Interviewer: The target is an antibiotic biosynthesis monooxygenase from Aeromicrobium sp., with this sequence: MNAAAEVIVAGWMDFEPGDREEALRHFSDLVVASRCESGCLDYVFSPDPDVPGRVRVFEHWDSDASLTTHLTLPHVAKLGKALAPLTRIGRSLTHSTVAVSRQMGSASAPAASWPTEMFCHRPWTSLATDWSSCAERKDPRGGPERGLRTASSDARK

The starting design is a 64-residue minibinder: DEALERRFRENLLYAFEFGFASDEFQDLVQRYAATDDPEERRRILREQMEVIERAKERERRRRQ

Here is the predicted structure of the unmutated complex.
Amino acid sequence: MNAAAEVIVAGWMDFEPGDREEALRHFSDLVVASRCESGCLDYVFSPDPDVPGRVRVFEHWDSDASLTTHLTLPHVAKLGKALAPLTRIGRSLTHSTVAVSRQMGSASAPAASWPTEMFCHRPWTSLATDWSSCAERKDPRGGPERGLRTASSDARK
Amino acid sequence: DEALERRFRENLLYAFEFGFASDEFQDLVQRYAATDDPEERRRILREQMEVIERAKERERRRRQ
């Protein structure tokens, strides 16, 4: 029995090629904040290597409830405001519910010096669901104190 | 109510994909969270969609 299924949001957003670099800077701030949220399993915005204006999107959440909470948070609204002056050409996002998930092969230990400054401002090494102390400080359901920015209950290897 | 939660999430995703943020929309997000009444929630969801549609129409007019 599972209490809630994990979900994935994936796809792309297209900008005028000259606007993509600025969009990625704004997405970088969103990524840092979002990875501090409880329930965020993975969160990536990256340039498409073959389509000049395209930003690829991948988000992985432990539940629809966590995704819904994420979408209500100020850093998501801030992204919308920051992107408003940019020229958007198109978009396509897919929401998927995970039926089955298994680790392929043996899990690798993370490198001792993985850079955390681009994607998390604090290590989230010992919590199953939190990046450093962020989740306990910012949680729309219970405030920002869900342990985000402290990795104690959602261990990152 | 699962149907209401799905509609709420869909409106949030539409707003995210369209790339707008407004005080009006954020107020509706807060009001949805503040009530358990299904009829009030349905009303709020309709208002959110209206805000989204107005924003889309403004963008169409700007792009002509």

Where does it sit?

Designer: Its first helix lies across target helices and strands, meeting a hydrophobic patch that includes Phe45, Leu71, Val76 and Leu93, bordered by Asp64, Arg88 and Arg91. All structures and binding outcomes here are predictions, with no measurements behind them.

Interviewer: Each trial alters the parent, the best design so far. What do Asp1Ser and Gln26Asp do?

Designer: Binder Asp1 has no stable contact, and Gln26 grazes target Ala77. The variant is predicted to bind better and becomes the parent. Ser1 stays unengaged, while Asp26 brushes target Ala77 and Lys81. Attraction to that lysine may help, though the two changes aren't separated.

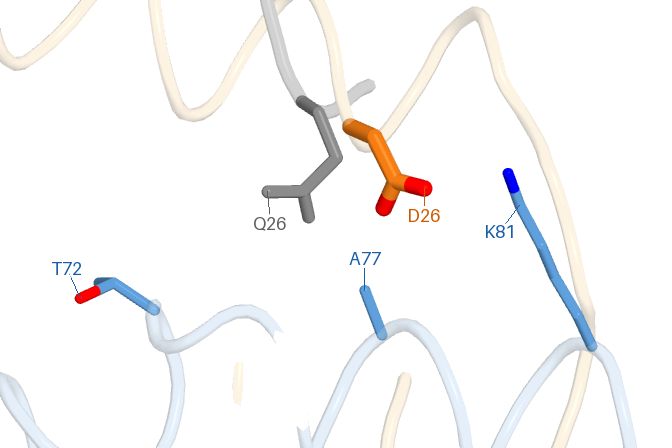
Gln26Asp, with the old side chain gray, the new one orange, and target Thr72, Ala77 and Lys81 blue. Only one of the repeated predictions is pictured each time, with dashes for its possible hydrogen bonds; a bond that most other predictions lack is treated as absent in the text.

Interviewer: What about Glu59Tyr, in the binder's third helix?

Designer: The glutamate forms a salt bridge with target Arg91. With tyrosine, the design is predicted to bind far worse. No reliable pose emerges, so blaming the lost charge pair is an inference.

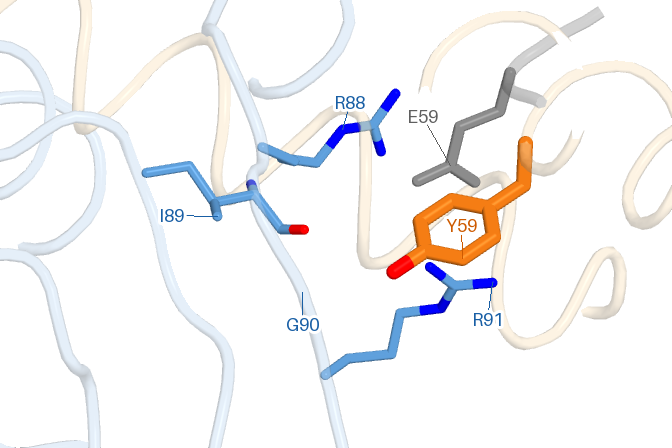
Glu59Tyr laid onto the parent's pose, with target Arg88, Ile89, Gly90 and Arg91.

Interviewer: And Arg9Ser with Leu13Asn?

Designer: Binder Arg9 pairs with target Asp64, hydrogen-bonds to Thr68 and rests against Leu67. Binder Leu13 meets target Leu67, Leu71 and His95. This combination is predicted to bind far worse, and its placement is uncertain. Short polar groups probably replace neither arginine's charge nor leucine's nonpolar surface.

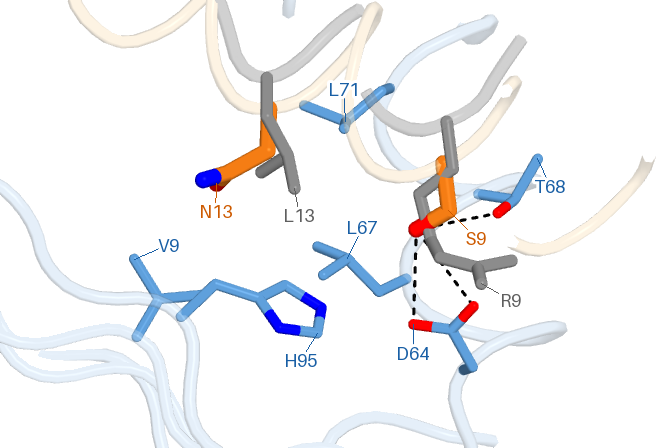
Arg9Ser and Leu13Asn near target Asp64, Leu67, Thr68, Leu71 and His95.

Interviewer: How about Arg9Asn with Gly19Glu?

Designer: Arg9 has those same partners, and the backbone of Gly19, in a binder loop, hydrogen-bonds to target Arg88. The result is predicted to bind far worse, with no dependable pose. Losing the salt bridge or glycine's backbone freedom could each be responsible.

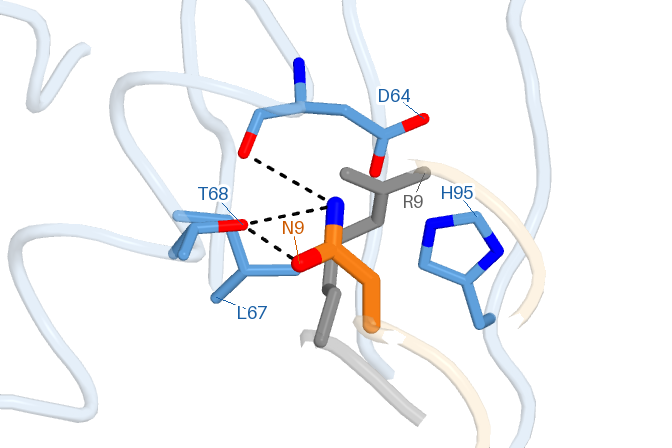
Arg9Asn beside target Asp64, Leu67, Thr68 and His95.

Interviewer: What happens with Phe18Leu?

Designer: Binder Phe18 lies against target Arg91, and its backbone hydrogen-bonds to Arg88. The leucine version is predicted to bind about as well, so the parent stays. The backbone bond survives without the Arg91 packing, suggesting the ring is dispensable.

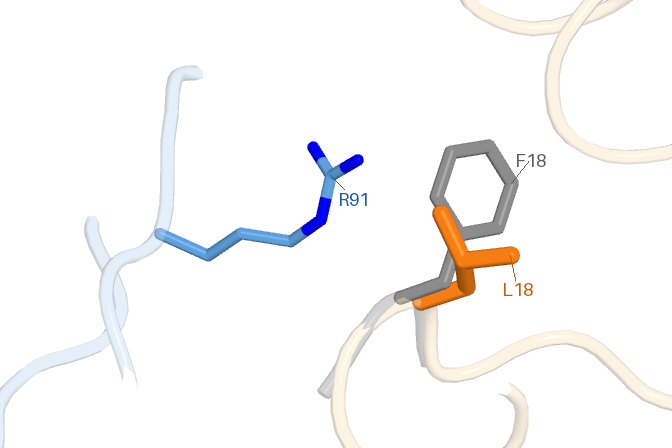
Phe18Leu beside target Arg91.

Interviewer: And Phe18Gln?

Designer: Starting from those same contacts, this one is predicted to bind worse. Gln18 only skims the two arginines, and the backbone bond disappears. Binder Leu13 also leaves target Leu67, and binder Glu59 loses its salt bridge. A polar residue here may unsettle how the helix sits.

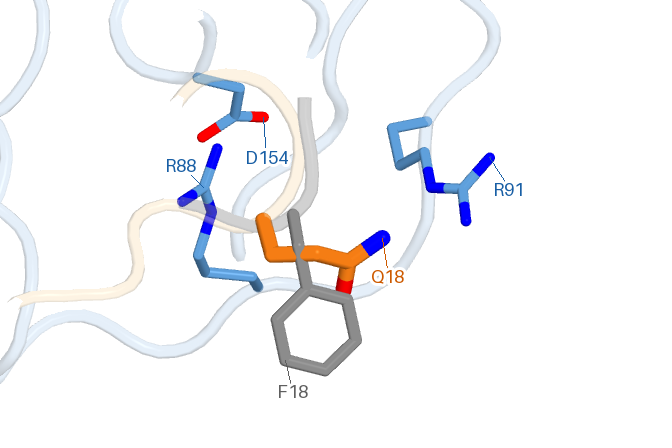
Phe18Gln with target Arg88, Arg91 and Asp154.

Interviewer: What about Phe16His with Ala21Leu?

Designer: Binder Phe16 nestles among target Met13, Leu30, Phe45, Leu71, Val76 and Leu93, while binder Ala21 touches target Lys81. The pair is predicted to bind worse. His16 contacts target Val9 and Leu71 and hydrogen-bonds to the target's own Glu59; Leu21 grazes target Arg88. Binder Phe20 and Asp23 gain contacts, but binder Glu17 lets go of target Leu93. Histidine may be too polar for this pocket, though either change could be at fault.

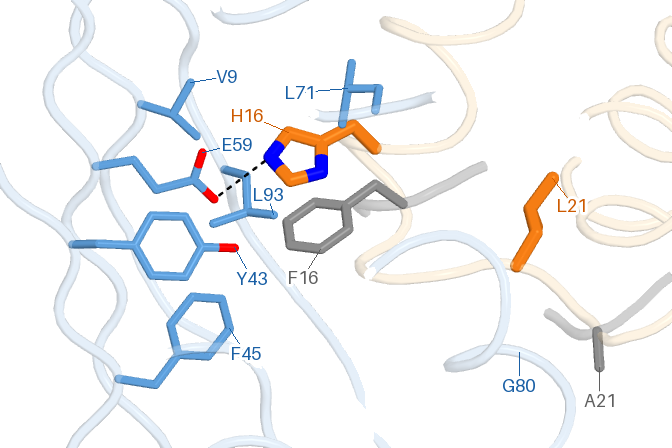
Phe16His and Ala21Leu among target residues including Val9, Phe45, Glu59, Leu71 and Leu93.

Interviewer: And Phe16Tyr alone?

Designer: It replaces the ring in that same pocket and is predicted to bind about the same, so phenylalanine stays. Tyr16 hydrogen-bonds to target Tyr43 and Glu59 and keeps Leu71, Val76 and Leu93, but loses Met13, Leu30 and Phe45. The polar gains plausibly offset the lost packing.

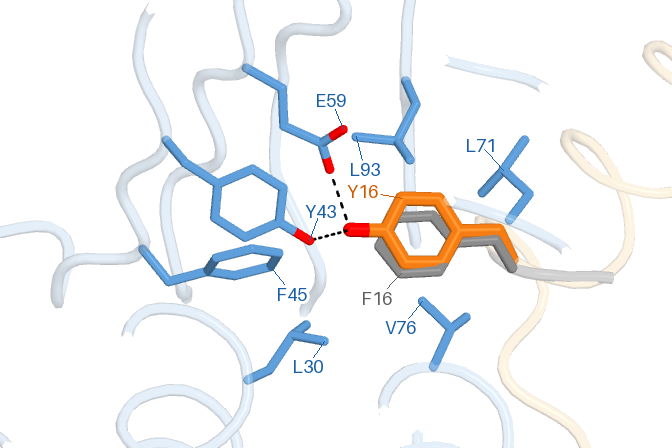
Phe16Tyr among target residues including Tyr43, Glu59, Leu71, Val76 and Leu93.

Interviewer: What do Phe18Tyr and Ala21Met do together?

Designer: Binder Phe18 engages target Arg88 and Arg91, and Ala21 meets target Lys81. The design is predicted to bind worse. Tyr18 keeps target Arg91 but drops the backbone bond to Arg88, while Met21 contacts target Gly80 instead. Added bulk at either position may displace the loop.

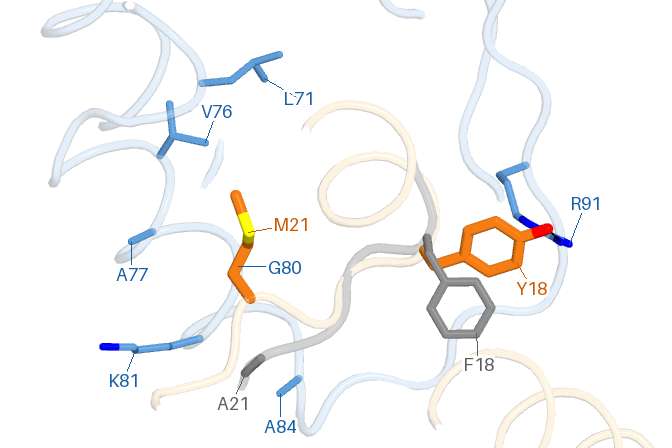
Ala21Met and Phe18Tyr with target residues including Gly80, Lys81 and Arg91.

Interviewer: And Ala21Leu with Glu59Phe?

Designer: In the parent, these binder residues touch target Lys81 and form a salt bridge with Arg91, respectively. The variant is predicted to bind far worse. Leu21 reaches target Val76, Ala77 and Gly80, and Phe59 lies along target Arg88, Ile89 and Gly90. The new packing apparently cannot compensate for what is lost.

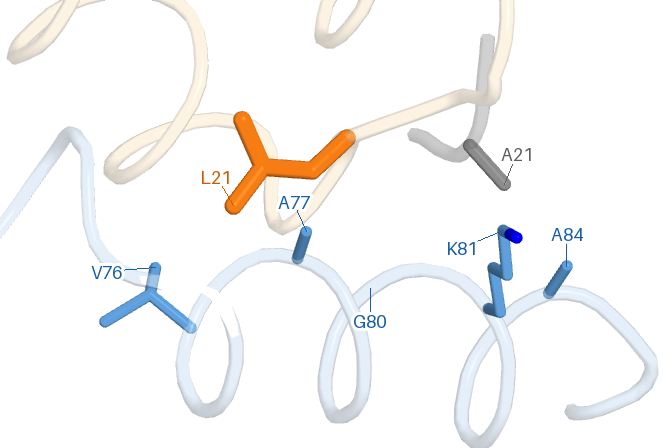
Ala21Leu near target Val76, Ala77, Gly80, Lys81 and Ala84.

Interviewer: How does Glu17Ala fare?

Designer: Binder Glu17 rests against target Arg91 and Leu93 and hydrogen-bonds to the latter's backbone. With alanine, the design is predicted to bind better, making it the new parent. Ala17 still touches target Leu93, and its backbone hydrogen-bonds to Arg88 and Arg91. A small side chain may let the backbone settle closer while avoiding the cost of partly burying a charge.

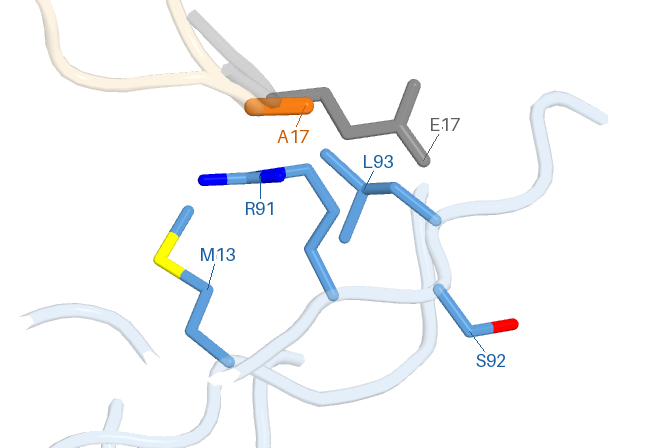
Glu17Ala beside target Met13, Arg91, Ser92 and Leu93.

Interviewer: What about Leu13Phe?

Designer: Binder Leu13 sits against target Leu67, Leu71 and His95. The aromatic version is predicted to bind far worse. Phe13 keeps those partners and adds target Val9, but binder Glu59 loses its bridge to target Arg91. Perhaps the larger ring shifts the whole binder.

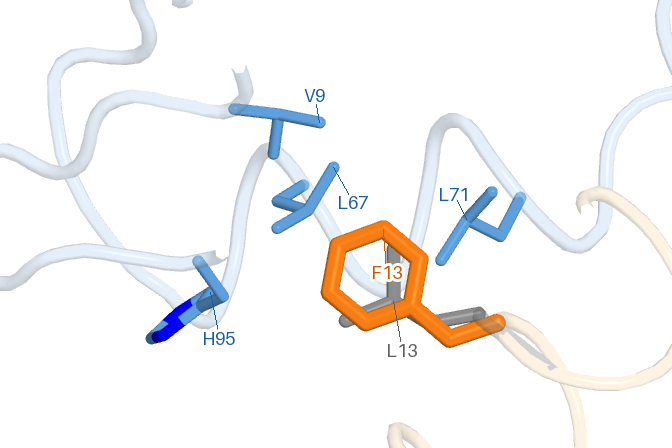
Leu13Phe among target Val9, Leu67, Leu71 and His95.

Interviewer: And Ala21Met with Arg63Ala?

Designer: Ala21 touches target Lys81. Binder Arg63 leans on target Ile89 and hydrogen-bonds to its backbone, close to the like-charged Arg91. This variant is predicted to bind worse. Met21 meets target Gly80, and Ala63 makes no lasting contact. Any relief from repulsion seems outweighed by lost contacts or methionine's bulk.

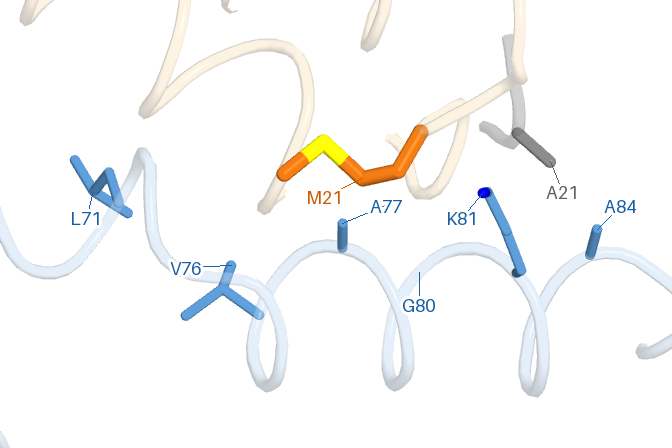
Ala21Met with target residues including Val76, Ala77, Gly80 and Lys81.

Interviewer: What does Gly19Asp do?

Designer: In this parent, binder Gly19 only brushes target Gly80 and Arg88. The aspartate design is predicted to bind far worse. Yet Asp19 gains a salt bridge with target Arg88 and contact with Leu83, so the contacts don't explain it. The loop may need a backbone shape that favors glycine.

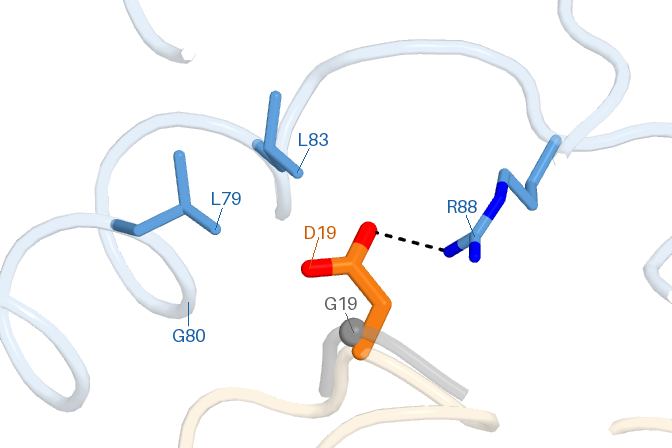
Gly19Asp near target Leu79, Gly80, Leu83 and Arg88.

Interviewer: How about Asp26Gln with Glu59Gln?

Designer: Binder Asp26 grazes target Ala77 and Lys81, and binder Glu59 pairs with target Arg91. With both neutralized, the design is predicted to bind worse. Gln26 brushes target Thr72 and Ala77, Gln59 holds target Arg91 by a hydrogen bond, and binder Ala21 gains target Gly80. Weaker attraction to the target's positive groups is the likely cost.

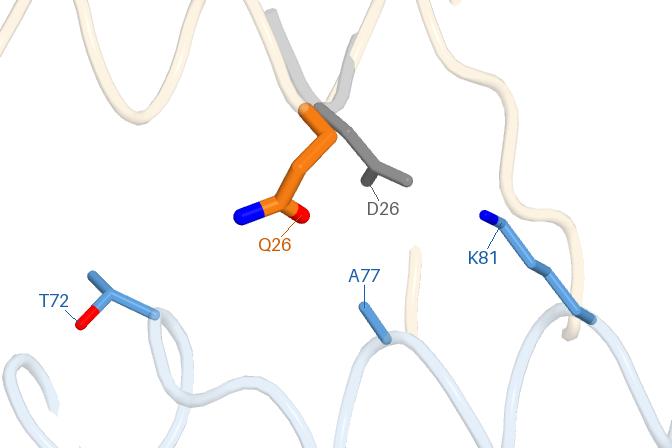
Asp26Gln beside target Thr72, Ala77 and Lys81.

Interviewer: And Arg9Lys with Ala17Val?

Designer: Arg9 engages target Asp64, Leu67 and Thr68; Ala17 engages target Arg88, Arg91 and Leu93. The combination is predicted to bind far worse. Lys9 retains only target Asp64, salt bridge included. Val17 loses the backbone bond to target Arg88, and binder Phe16 and Phe18 shed packing. Lysine's more limited hydrogen bonding or valine's branched bulk could explain it.

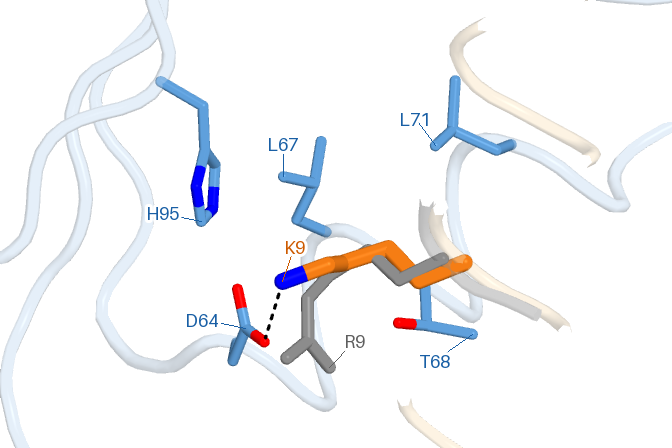
Arg9Lys near target Asp64, Leu67, Thr68, Leu71 and His95.

Interviewer: What happens with Arg6Ala?

Designer: Binder Arg6 has no persistent contact. The variant is predicted to bind much as the parent does and isn't kept. Ala6 is equally unengaged, so this position probably lies outside the interface.

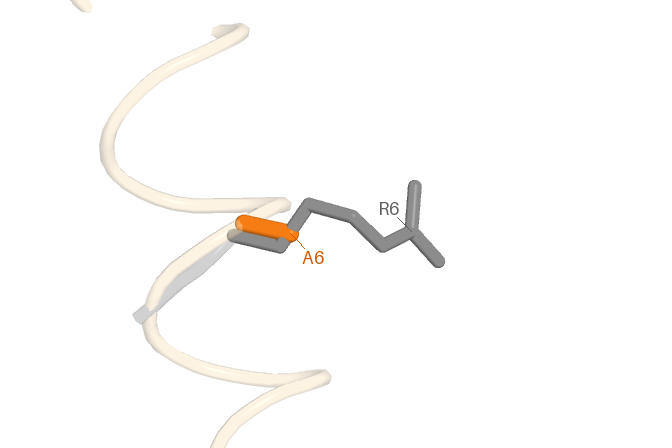
Arg6Ala, with no target residue close enough to draw.

Interviewer: And Ala21Met with Asp26Glu?

Designer: Ala21 touches target Lys81, while Asp26 skims it and target Ala77. This pairing is predicted to bind worse. Met21 spreads over target Ala77, Gly80 and Lys81, and Glu26 forms a salt bridge with that lysine. These added contacts don't account for the decline.

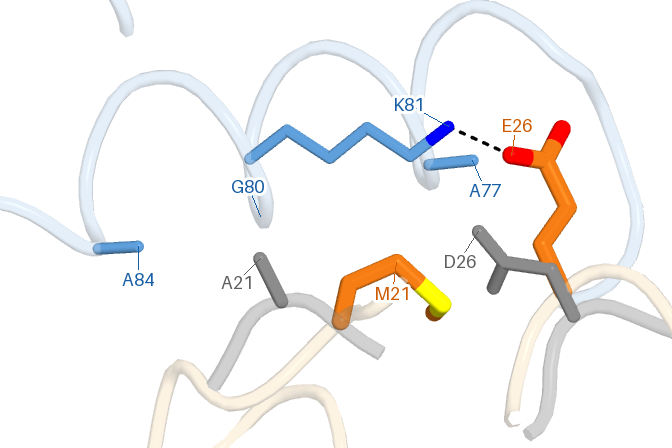
Ala21Met and Asp26Glu beside target Ala77, Gly80, Lys81 and Ala84.

Interviewer: What about Ala21Met alone?

Designer: It replaces that same alanine against target Lys81, and the design is predicted to bind worse. Met21 contacts target Ala77 and Gly80 instead. Every variant with a larger residue here fares poorly, suggesting the loop has little room beside the target helix.

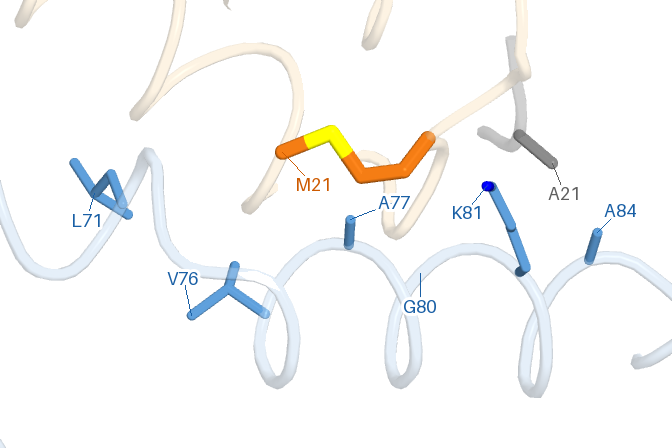
Ala21Met near target Leu71, Val76, Ala77, Gly80, Lys81 and Ala84.

Interviewer: Which design comes out best?

Designer: The one carrying Asp1Ser, Glu17Ala and Gln26Asp, which is predicted to bind far better than the start: SEALERRFRENLLYAFAFGFASDEFDDLVQRYAATDDPEERRRILREQMEVIERAKERERRRRQ

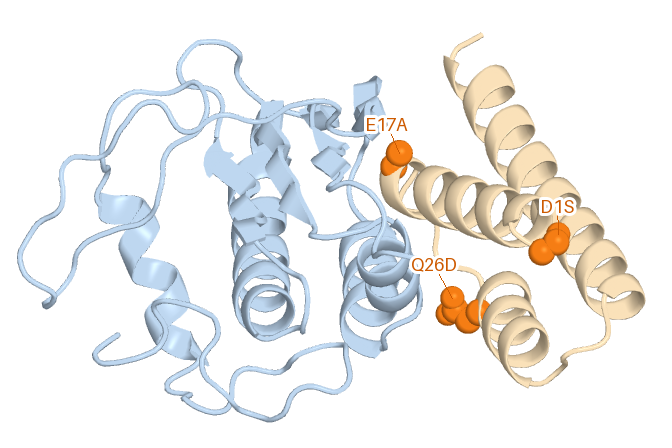
The final complex, target pale blue and binder pale orange, with side chains differing from the start as orange spheres.

Interviewer: What does this target want from a binder?

Designer: The predictions favor a hydrophobic face on the first helix: Phe8 against target Thr68 and Thr72, Leu12 and Leu13 against target Leu71, and phenylalanine or tyrosine at binder position 16 in the pocket. Alanine at 17 and phenylalanine or leucine at 18 preserve backbone bonds to the target's arginines.

Around that face, they favor complementary charges: binder Arg9 with target Asp64, binder Glu59 with target Arg91, and probably binder Asp26 near target Lys81. They disfavor phenylalanine at binder position 13, glutamine at 18, an acid replacing Gly19, bulk at 21 and aromatics at 59, even where such changes add contacts.